Designing a nanobody against a bacterial DUF4911 protein

The nanobody covers a largely helical patch on a bacterial DUF4911 domain-containing protein, where aromatic and aliphatic side chains lie among charged and polar ones. All structures and binding outcomes here are computed, with none measured.

Target sequence: MPKASTKRYYRIDRREVHFLKFILEGYSGVAVMRTLDPQNGFVVLYVSPGCEKEVDMILSDLKGQIRIEKAELLEREGL

Starting nanobody: QVQLQESGGGLVQPGGSLRLSCAASGRSISDSIASWFRQAPGKEREFVAVAGRRPGITFYADSVQGRFTVSRDDAKNTVYLQMNSLKPEDTAVYYCAILVVDEYDNEEVYWGQGTQVTVSA

A model of the two together, with the target as the first chain:
Amino acid sequence: MPKASTKRYYRIDRREVHFLKFILEGYSGVAVMRTLDPQNGFVVLYVSPGCEKEVDMILSDLKGQIRIEKAELLEREGL
Amino acid sequence: QVQLQESGGGLVQPGGSLRLSCAASGRSISDSIASWFRQAPGKEREFVAVAGRRPGITFYADSVQGRFTVSRDDAKNTVYLQMNSLKPEDTAVYYCAILVVDEYDNEEVYWGQGTQVTVSA
Repeated sequence: MPKASTKRYYRIDRREVHFLKFILEGYSGVAVMRTLDPQNGFVVLYVSPGCEKEVDMILSDLKGQIRIEKAELLEREGL
Repeated sequence: QVQLQESGGGLVQPGGSLRLSCAASGRSISDSIASWFRQAPGKEREFVAVAGRRPGITFYADSVQGRFTVSRDDAKNTVYLQMNSLKPEDTAVYYCAILVVDEYDNEEVYWGQGTQVTVSA
């Protein structure tokens, strides 16, 4: 039985939204990113089932270069 | 419009090095995201490396991390891929790709024609 995508909410440096989107969508389709608020850098990631650890590794590698913060309030509200 | 021309491919022995170049014309690449992909025979095109618009912002596929370095020389409107410690698995056609973002946040991707890299004893 296939699992649904996992939603994850982040605030990132708005100057790097397109860079992160390009990596996630172009790198084996591990996630699709939707921009919720481009001026403030709020995004949601629809992580493909089974790709959660891969997405974690990508984000971890980037945190040294790009500010990436979980947006826990948005996650709890289910936006 | 952006035109991209890759060069620097060739035949090299395992453990060897090559430097690929991607010369852009028609538009400055200084505000663009520059990247490299590759496609081996019978396989899907896969991501290799990307350089962001700001200096020092890069990301690499796990298979090439530590061996390949992407860089850019905006004055020459050129993107580079330095490939060290080459393995037979690196054999592929390598493509340069440029992501352009306009003032309305629209994206457009431009591709080069590719350059062949062959790693064989």

Numbering runs sequentially along each chain, without an antibody scheme. Each variant is made from, and compared with, the best design so far, called the incumbent.

Problem. True or false: G56S/I57R/V109T is predicted to cost the binder some of its binding.

Solution. True, and the predicted loss is large, with no reliable complex emerging. In the incumbent, CDR2 Ile57 rests against target Phe19, Gln65 and Ile66, while binder Gly56 and Val109 only graze the target. Arginine plausibly suits that greasy site poorly, but no single mutation can be blamed.

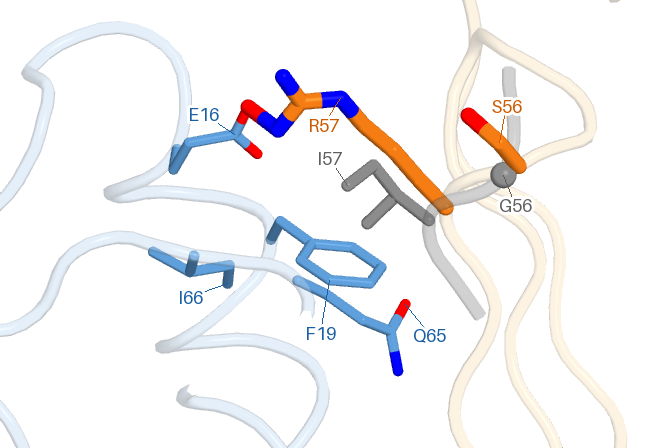
I57R and G56S near target Glu16, Phe19, Gln65 and Ile66, with old side chains gray, new ones orange and target residues blue. Here and below, any dashes link polar atoms that lie close in one sampled model; the text follows the consensus of the predictions, so the two can differ.

Problem. Is V101Y predicted to be the better binder?

Solution. Yes, it is predicted better and becomes the incumbent. Both valine and tyrosine at this CDR3 position lie against target His18, but an aromatic ring probably offers the histidine a broader face. The backbones of binder Arg53 and Arg54 also gain hydrogen bonds to target Glu16, though some packing elsewhere is lost.

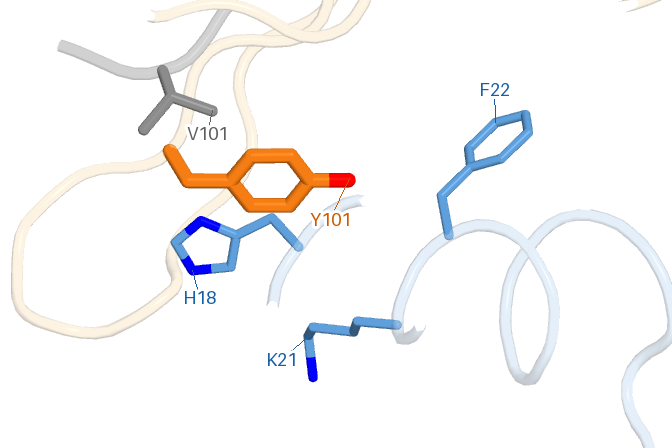
V101Y beside target His18, Lys21 and Phe22.

Problem. Can A34L be regarded as beneficial for predicted engagement of the target?

Solution. No, it is computed to make little difference and is not kept. Neither side chain at this CDR1 position makes steady contact with the target. Binder Tyr101 picks up target Lys21, without evident benefit.

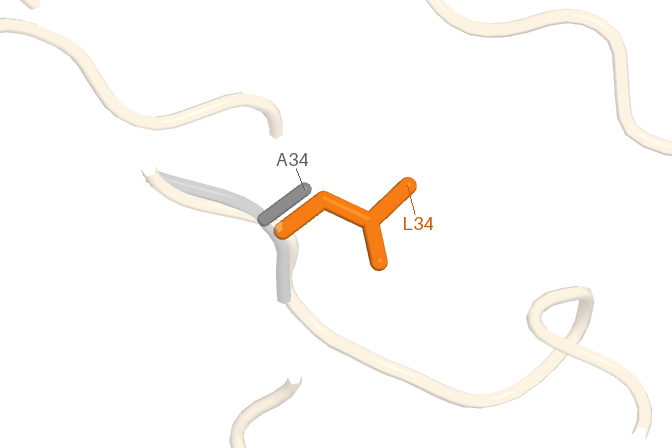
A34L, with no target residue close enough to draw.

Problem. Does I33T render the modelled binder less effective?

Solution. Yes, it is predicted less effective. Ile33 in CDR1 packs against target His18 and Phe19, whereas the smaller, more polar threonine makes no lasting contact in this pose. The lost packing probably explains the decline.

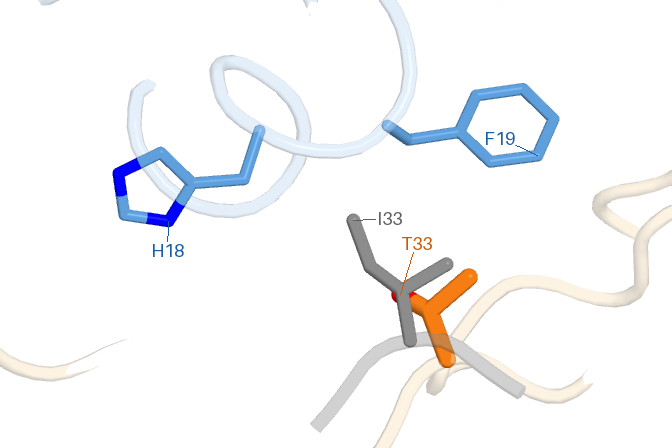
I33T beside target His18 and Phe19.

Problem. Is F59I expected to hold onto the target as well as before?

Solution. No, its predicted hold is far weaker, and the model finds no trustworthy pose. Phe59 in CDR2 spans target Phe19, Ile23 and Tyr27. Isoleucine is also hydrophobic, so the ring's reach and flat shape seem to matter.

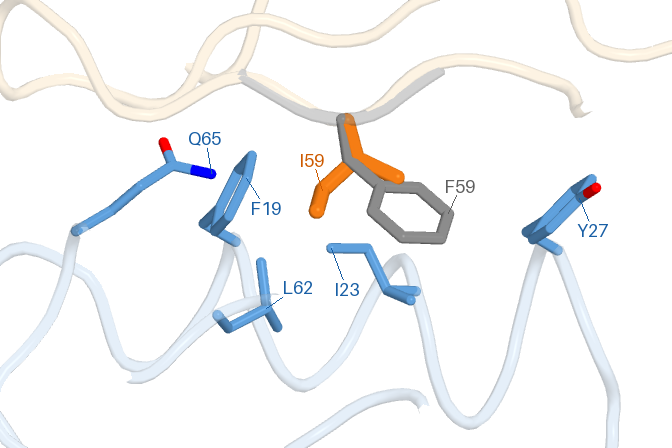
F59I laid onto the incumbent's pose, with target Phe19, Ile23, Tyr27, Leu62 and Gln65.

Problem. Is it correct to say that Y101E outperforms the incumbent in predicted binding?

Solution. Incorrect; it is predicted to underperform badly, with no dependable placement on the target. Binder Tyr101 covers target His18. Glutamate removes the ring and probably brings a poorly compensated charge to a site that accepts uncharged tyrosine or valine.

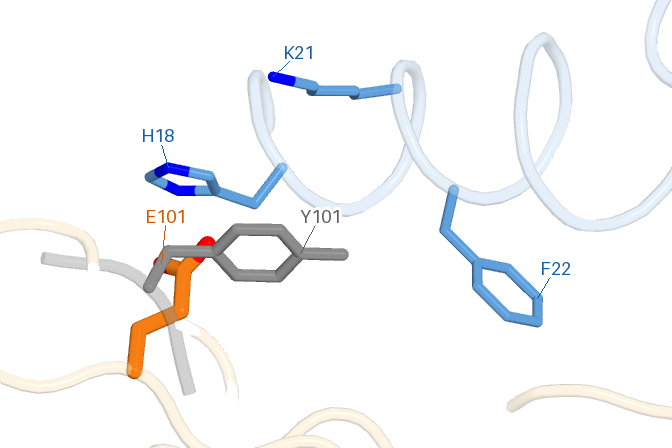
Y101E near target His18, Lys21 and Phe22.

Problem. True or false: V50K is expected to weaken binding.

Solution. True; predicted binding falls sharply, and no convincing complex forms. Val50 in CDR2 sits against target Phe19 and Phe22. A long, charged lysine would probably be buried among these rings without an acidic partner.

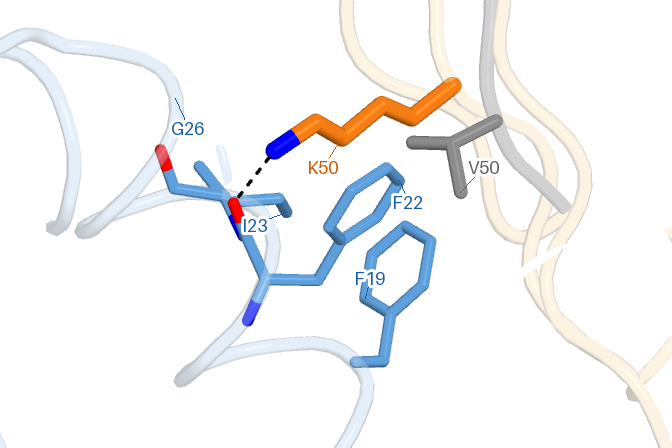
V50K near target Phe19, Phe22, Ile23 and Gly26.

Problem. Is A51L/I57R/D105H predicted to bind better?

Solution. No, it is predicted far worse, with its position on the target unresolved. In the incumbent, binder Ala51 skims target Phe19, binder Ile57 contacts target Glu16, Phe19, Gln65 and Ile66, and CDR3 Asp105 hydrogen-bonds to target His18 and Thr35. I57R is again suspect, but again it is not tested alone.

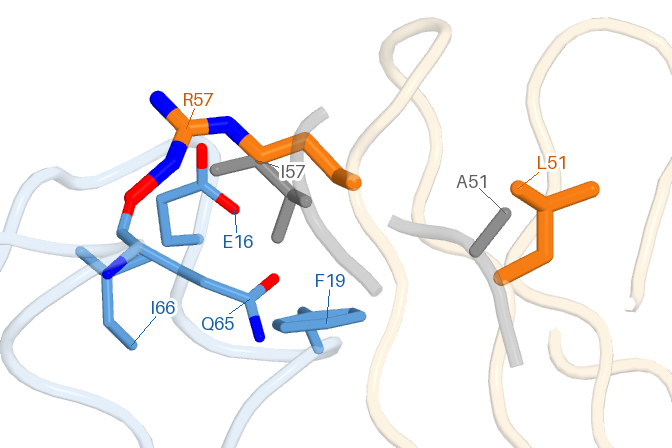
I57R and A51L near target Glu16, Phe19, Gln65 and Ile66.

Problem. Can G52R be counted as a benefit to modelled engagement?

Solution. No, it is predicted to be highly detrimental, leaving no credible pose. Gly52 in CDR2 lightly touches target Glu16 and Phe19. Although arginine could in principle pair with that glutamate, there is probably no room for it.

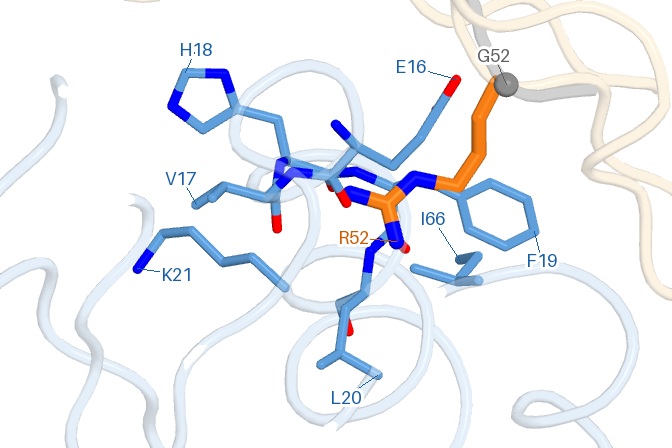
G52R laid onto the incumbent's pose, with target residues Glu16 through Lys21 and Ile66.

Problem. Does Y101G make the binder less effective in the prediction?

Solution. Yes, predicted binding is weaker. Where binder Tyr101 packs against target His18, glycine hardly reaches it, and the CDR2 backbone loses its hydrogen bonds to target Glu16. A new salt bridge from binder Glu103 to target Arg14 does not compensate, which supports a role for the ring.

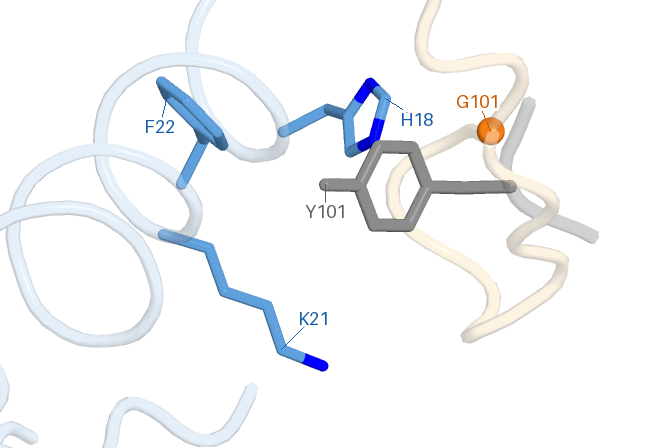
Y101G near target His18, Lys21 and Phe22.

Problem. Does G56R keep the incumbent's predicted hold on the target?

Solution. No, it is predicted to hold less well. Arginine at this CDR2 position only brushes target Gln65, as glycine does. Meanwhile, the loop's backbone hydrogen bonds to target Glu16 disappear, and binder Phe59 leaves target Phe19, suggesting a disturbed loop.

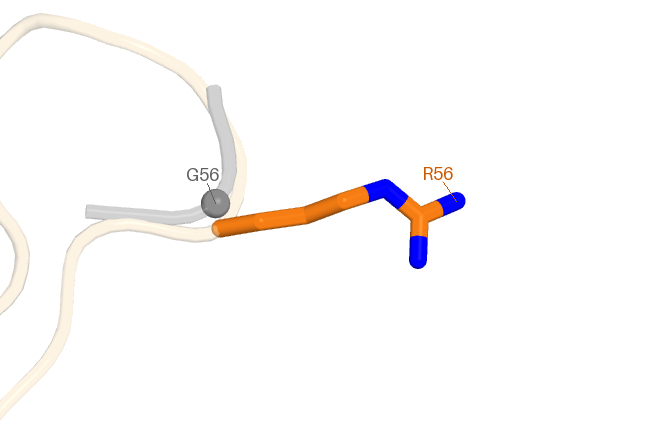
G56R, with no target residue near enough to show.

Problem. Is it correct that R54S/Y101V/D105G outperforms the incumbent in the model?

Solution. Incorrect; it is predicted to underperform. Binder Ser54 hydrogen-bonds to target Glu16 but lacks the arginine's salt bridge to target Asp13 and its packing against target Arg15. Binder Val101 still meets target His18, while binder Gly105 gives up the aspartate's hydrogen bonds to target His18 and Thr35. The earlier valine comparison implicates Y101V, but each mutation's share is unknown.

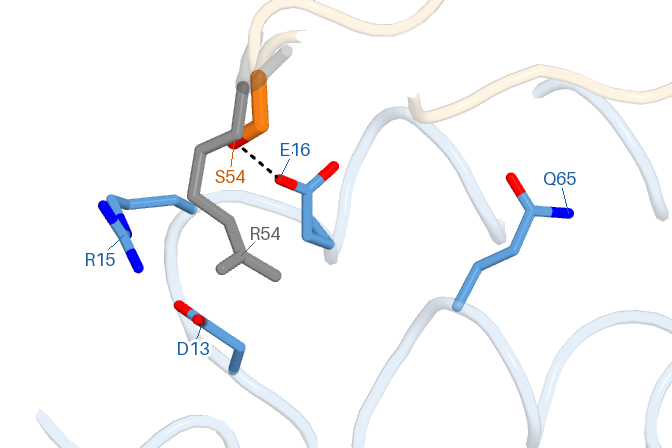
R54S near target Asp13, Arg15, Glu16 and Gln65.

Problem. True or false: G52W would reduce predicted binding.

Solution. True; the predicted loss is severe, and the docking becomes unreliable. Tryptophan might seem a good partner for target Phe19, which binder Gly52 just touches. Yet it fares as poorly as arginine, pointing to bulk as the shared problem.

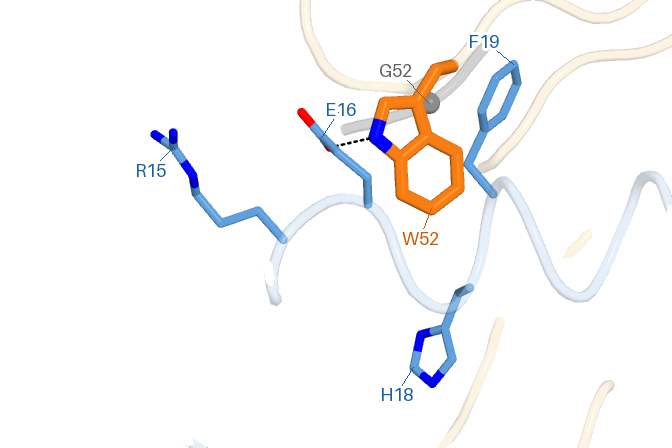
G52W near target Arg15, Glu16, His18 and Phe19.

Problem. Is G56Y predicted to be the stronger binder?

Solution. No, it is predicted weaker. Tyrosine makes only glycine's glancing contact with target Gln65. The CDR2 backbone hydrogen bonds to target Glu16 are lost, as is the salt bridge from binder Arg54 to target Asp13. Together with G56R, this suggests that glycine's flexibility helps shape the loop.

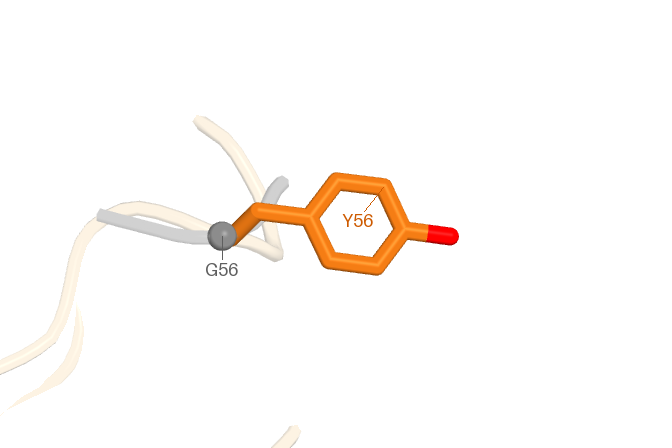
G56Y, with no target residue within drawing range.

Problem. Can I33T/R53Q/I57L be regarded as beneficial for computed engagement?

Solution. Yes, it is predicted beneficial and becomes the incumbent. The pose shifts, and binder Thr33 contacts target Phe22 as well as His18 and Phe19. In CDR2, Gln53 trades the backbone hydrogen bond to target Glu16 for a hydrogen bond to target Arg15, perhaps helped by removing a positive charge beside that arginine. Binder Leu57 keeps isoleucine's packing against target Phe19, Gln65 and Ile66 but leaves Glu16.

In the framework, Glu44 gains a hydrogen bond to target Ser28, and Phe47 moves from target Phe22 and Tyr27 to Gly26. Since I33T alone is predicted worse, the gain appears to depend on its company.

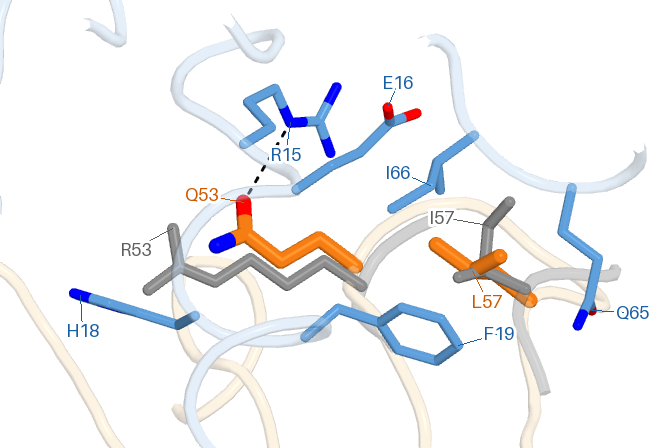
I57L and R53Q near target Arg15, Glu16, His18, Phe19, Gln65 and Ile66.

Problem. Does S35R render the binder less effective, as modelled?

Solution. Yes, it is predicted far less effective, with no well-defined complex. The small CDR1 Ser35 sits against target Phe22. Arginine probably crowds that ring and buries a charge beside it.

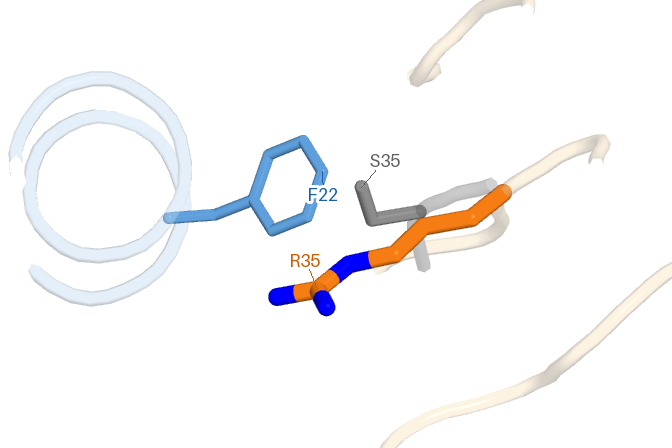
S35R beside target Phe22.

Problem. Is T33I predicted to hold the target as well as the incumbent does?

Solution. No, it is predicted to hold far less well. Binder Ile33 retains target His18 and Phe19 but loses threonine's contact with Phe22. The new framework contacts with target Ser28 and Gly26 vanish, and binder Val50 leaves target Ile23. The preference at this position has reversed, apparently because threonine supports the shifted pose available with binder Gln53 and Leu57.

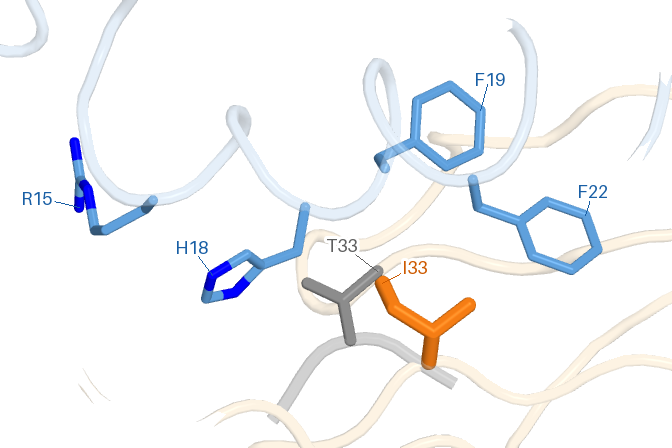
T33I near target Arg15, His18, Phe19 and Phe22.

Problem. Is it correct to say that A34L on this incumbent outperforms it in predicted binding?

Solution. Correct; it is predicted to outperform it and is kept. Binder Leu34, like alanine, scarcely touches target Phe22. Binder Gln53 gains a hydrogen bond to the target Arg15 backbone, and CDR3 Glu107 packs against target Lys21, while binder Tyr101 and Asp105 release target Arg14. The effect is probably indirect, and the contacts do not explain why it appears only in this background.

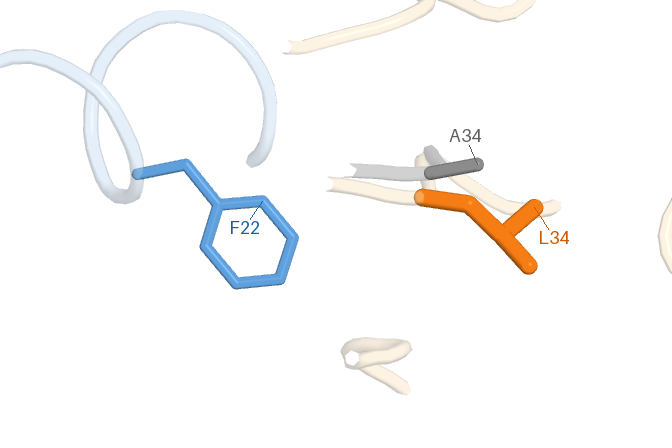
A34L beside target Phe22.

The best design overall carries I33T/A34L/R53Q/I57L/V101Y. It is predicted to bind far better than the starting nanobody, with a confidently modelled interface.

Final nanobody: QVQLQESGGGLVQPGGSLRLSCAASGRSISDSTLSWFRQAPGKEREFVAVAGQRPGLTFYADSVQGRFTVSRDDAKNTVYLQMNSLKPEDTAVYYCAILVYDEYDNEEVYWGQGTQVTVSA

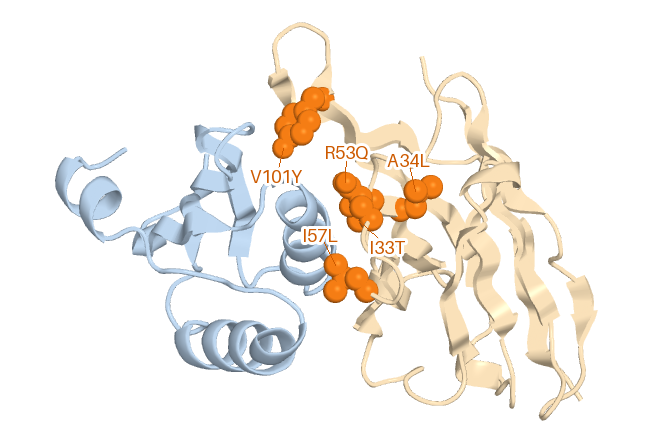
The whole final complex, with the target pale blue, the binder pale orange and side chains that differ from the start as orange spheres.

The predictions favor a close-fitting, uncharged surface over target Phe19, Phe22 and Ile23. On the binder, that means a small Ser35, a compact hydrophobic Val50 and an aromatic Phe59, with aliphatic Leu57 reaching from target Phe19 to Gln65 and Ile66. Target His18 favors a ring at binder position 101. Binder Thr33 and Leu34 are preferred only alongside Gln53 and Leu57.

At the rim, the favored model pairs binder Gln53 with target Arg15, binder Arg54 with target Glu16, binder Glu107 with target His18 and Lys21, and binder Glu44 with target Ser28, though these pairings are not tested singly. The predictions argue against large side chains in place of binder Gly52 or Gly56, against losing the rings at binder positions 59 and 101, and against long, charged residues at binder positions 35, 50 and possibly 57.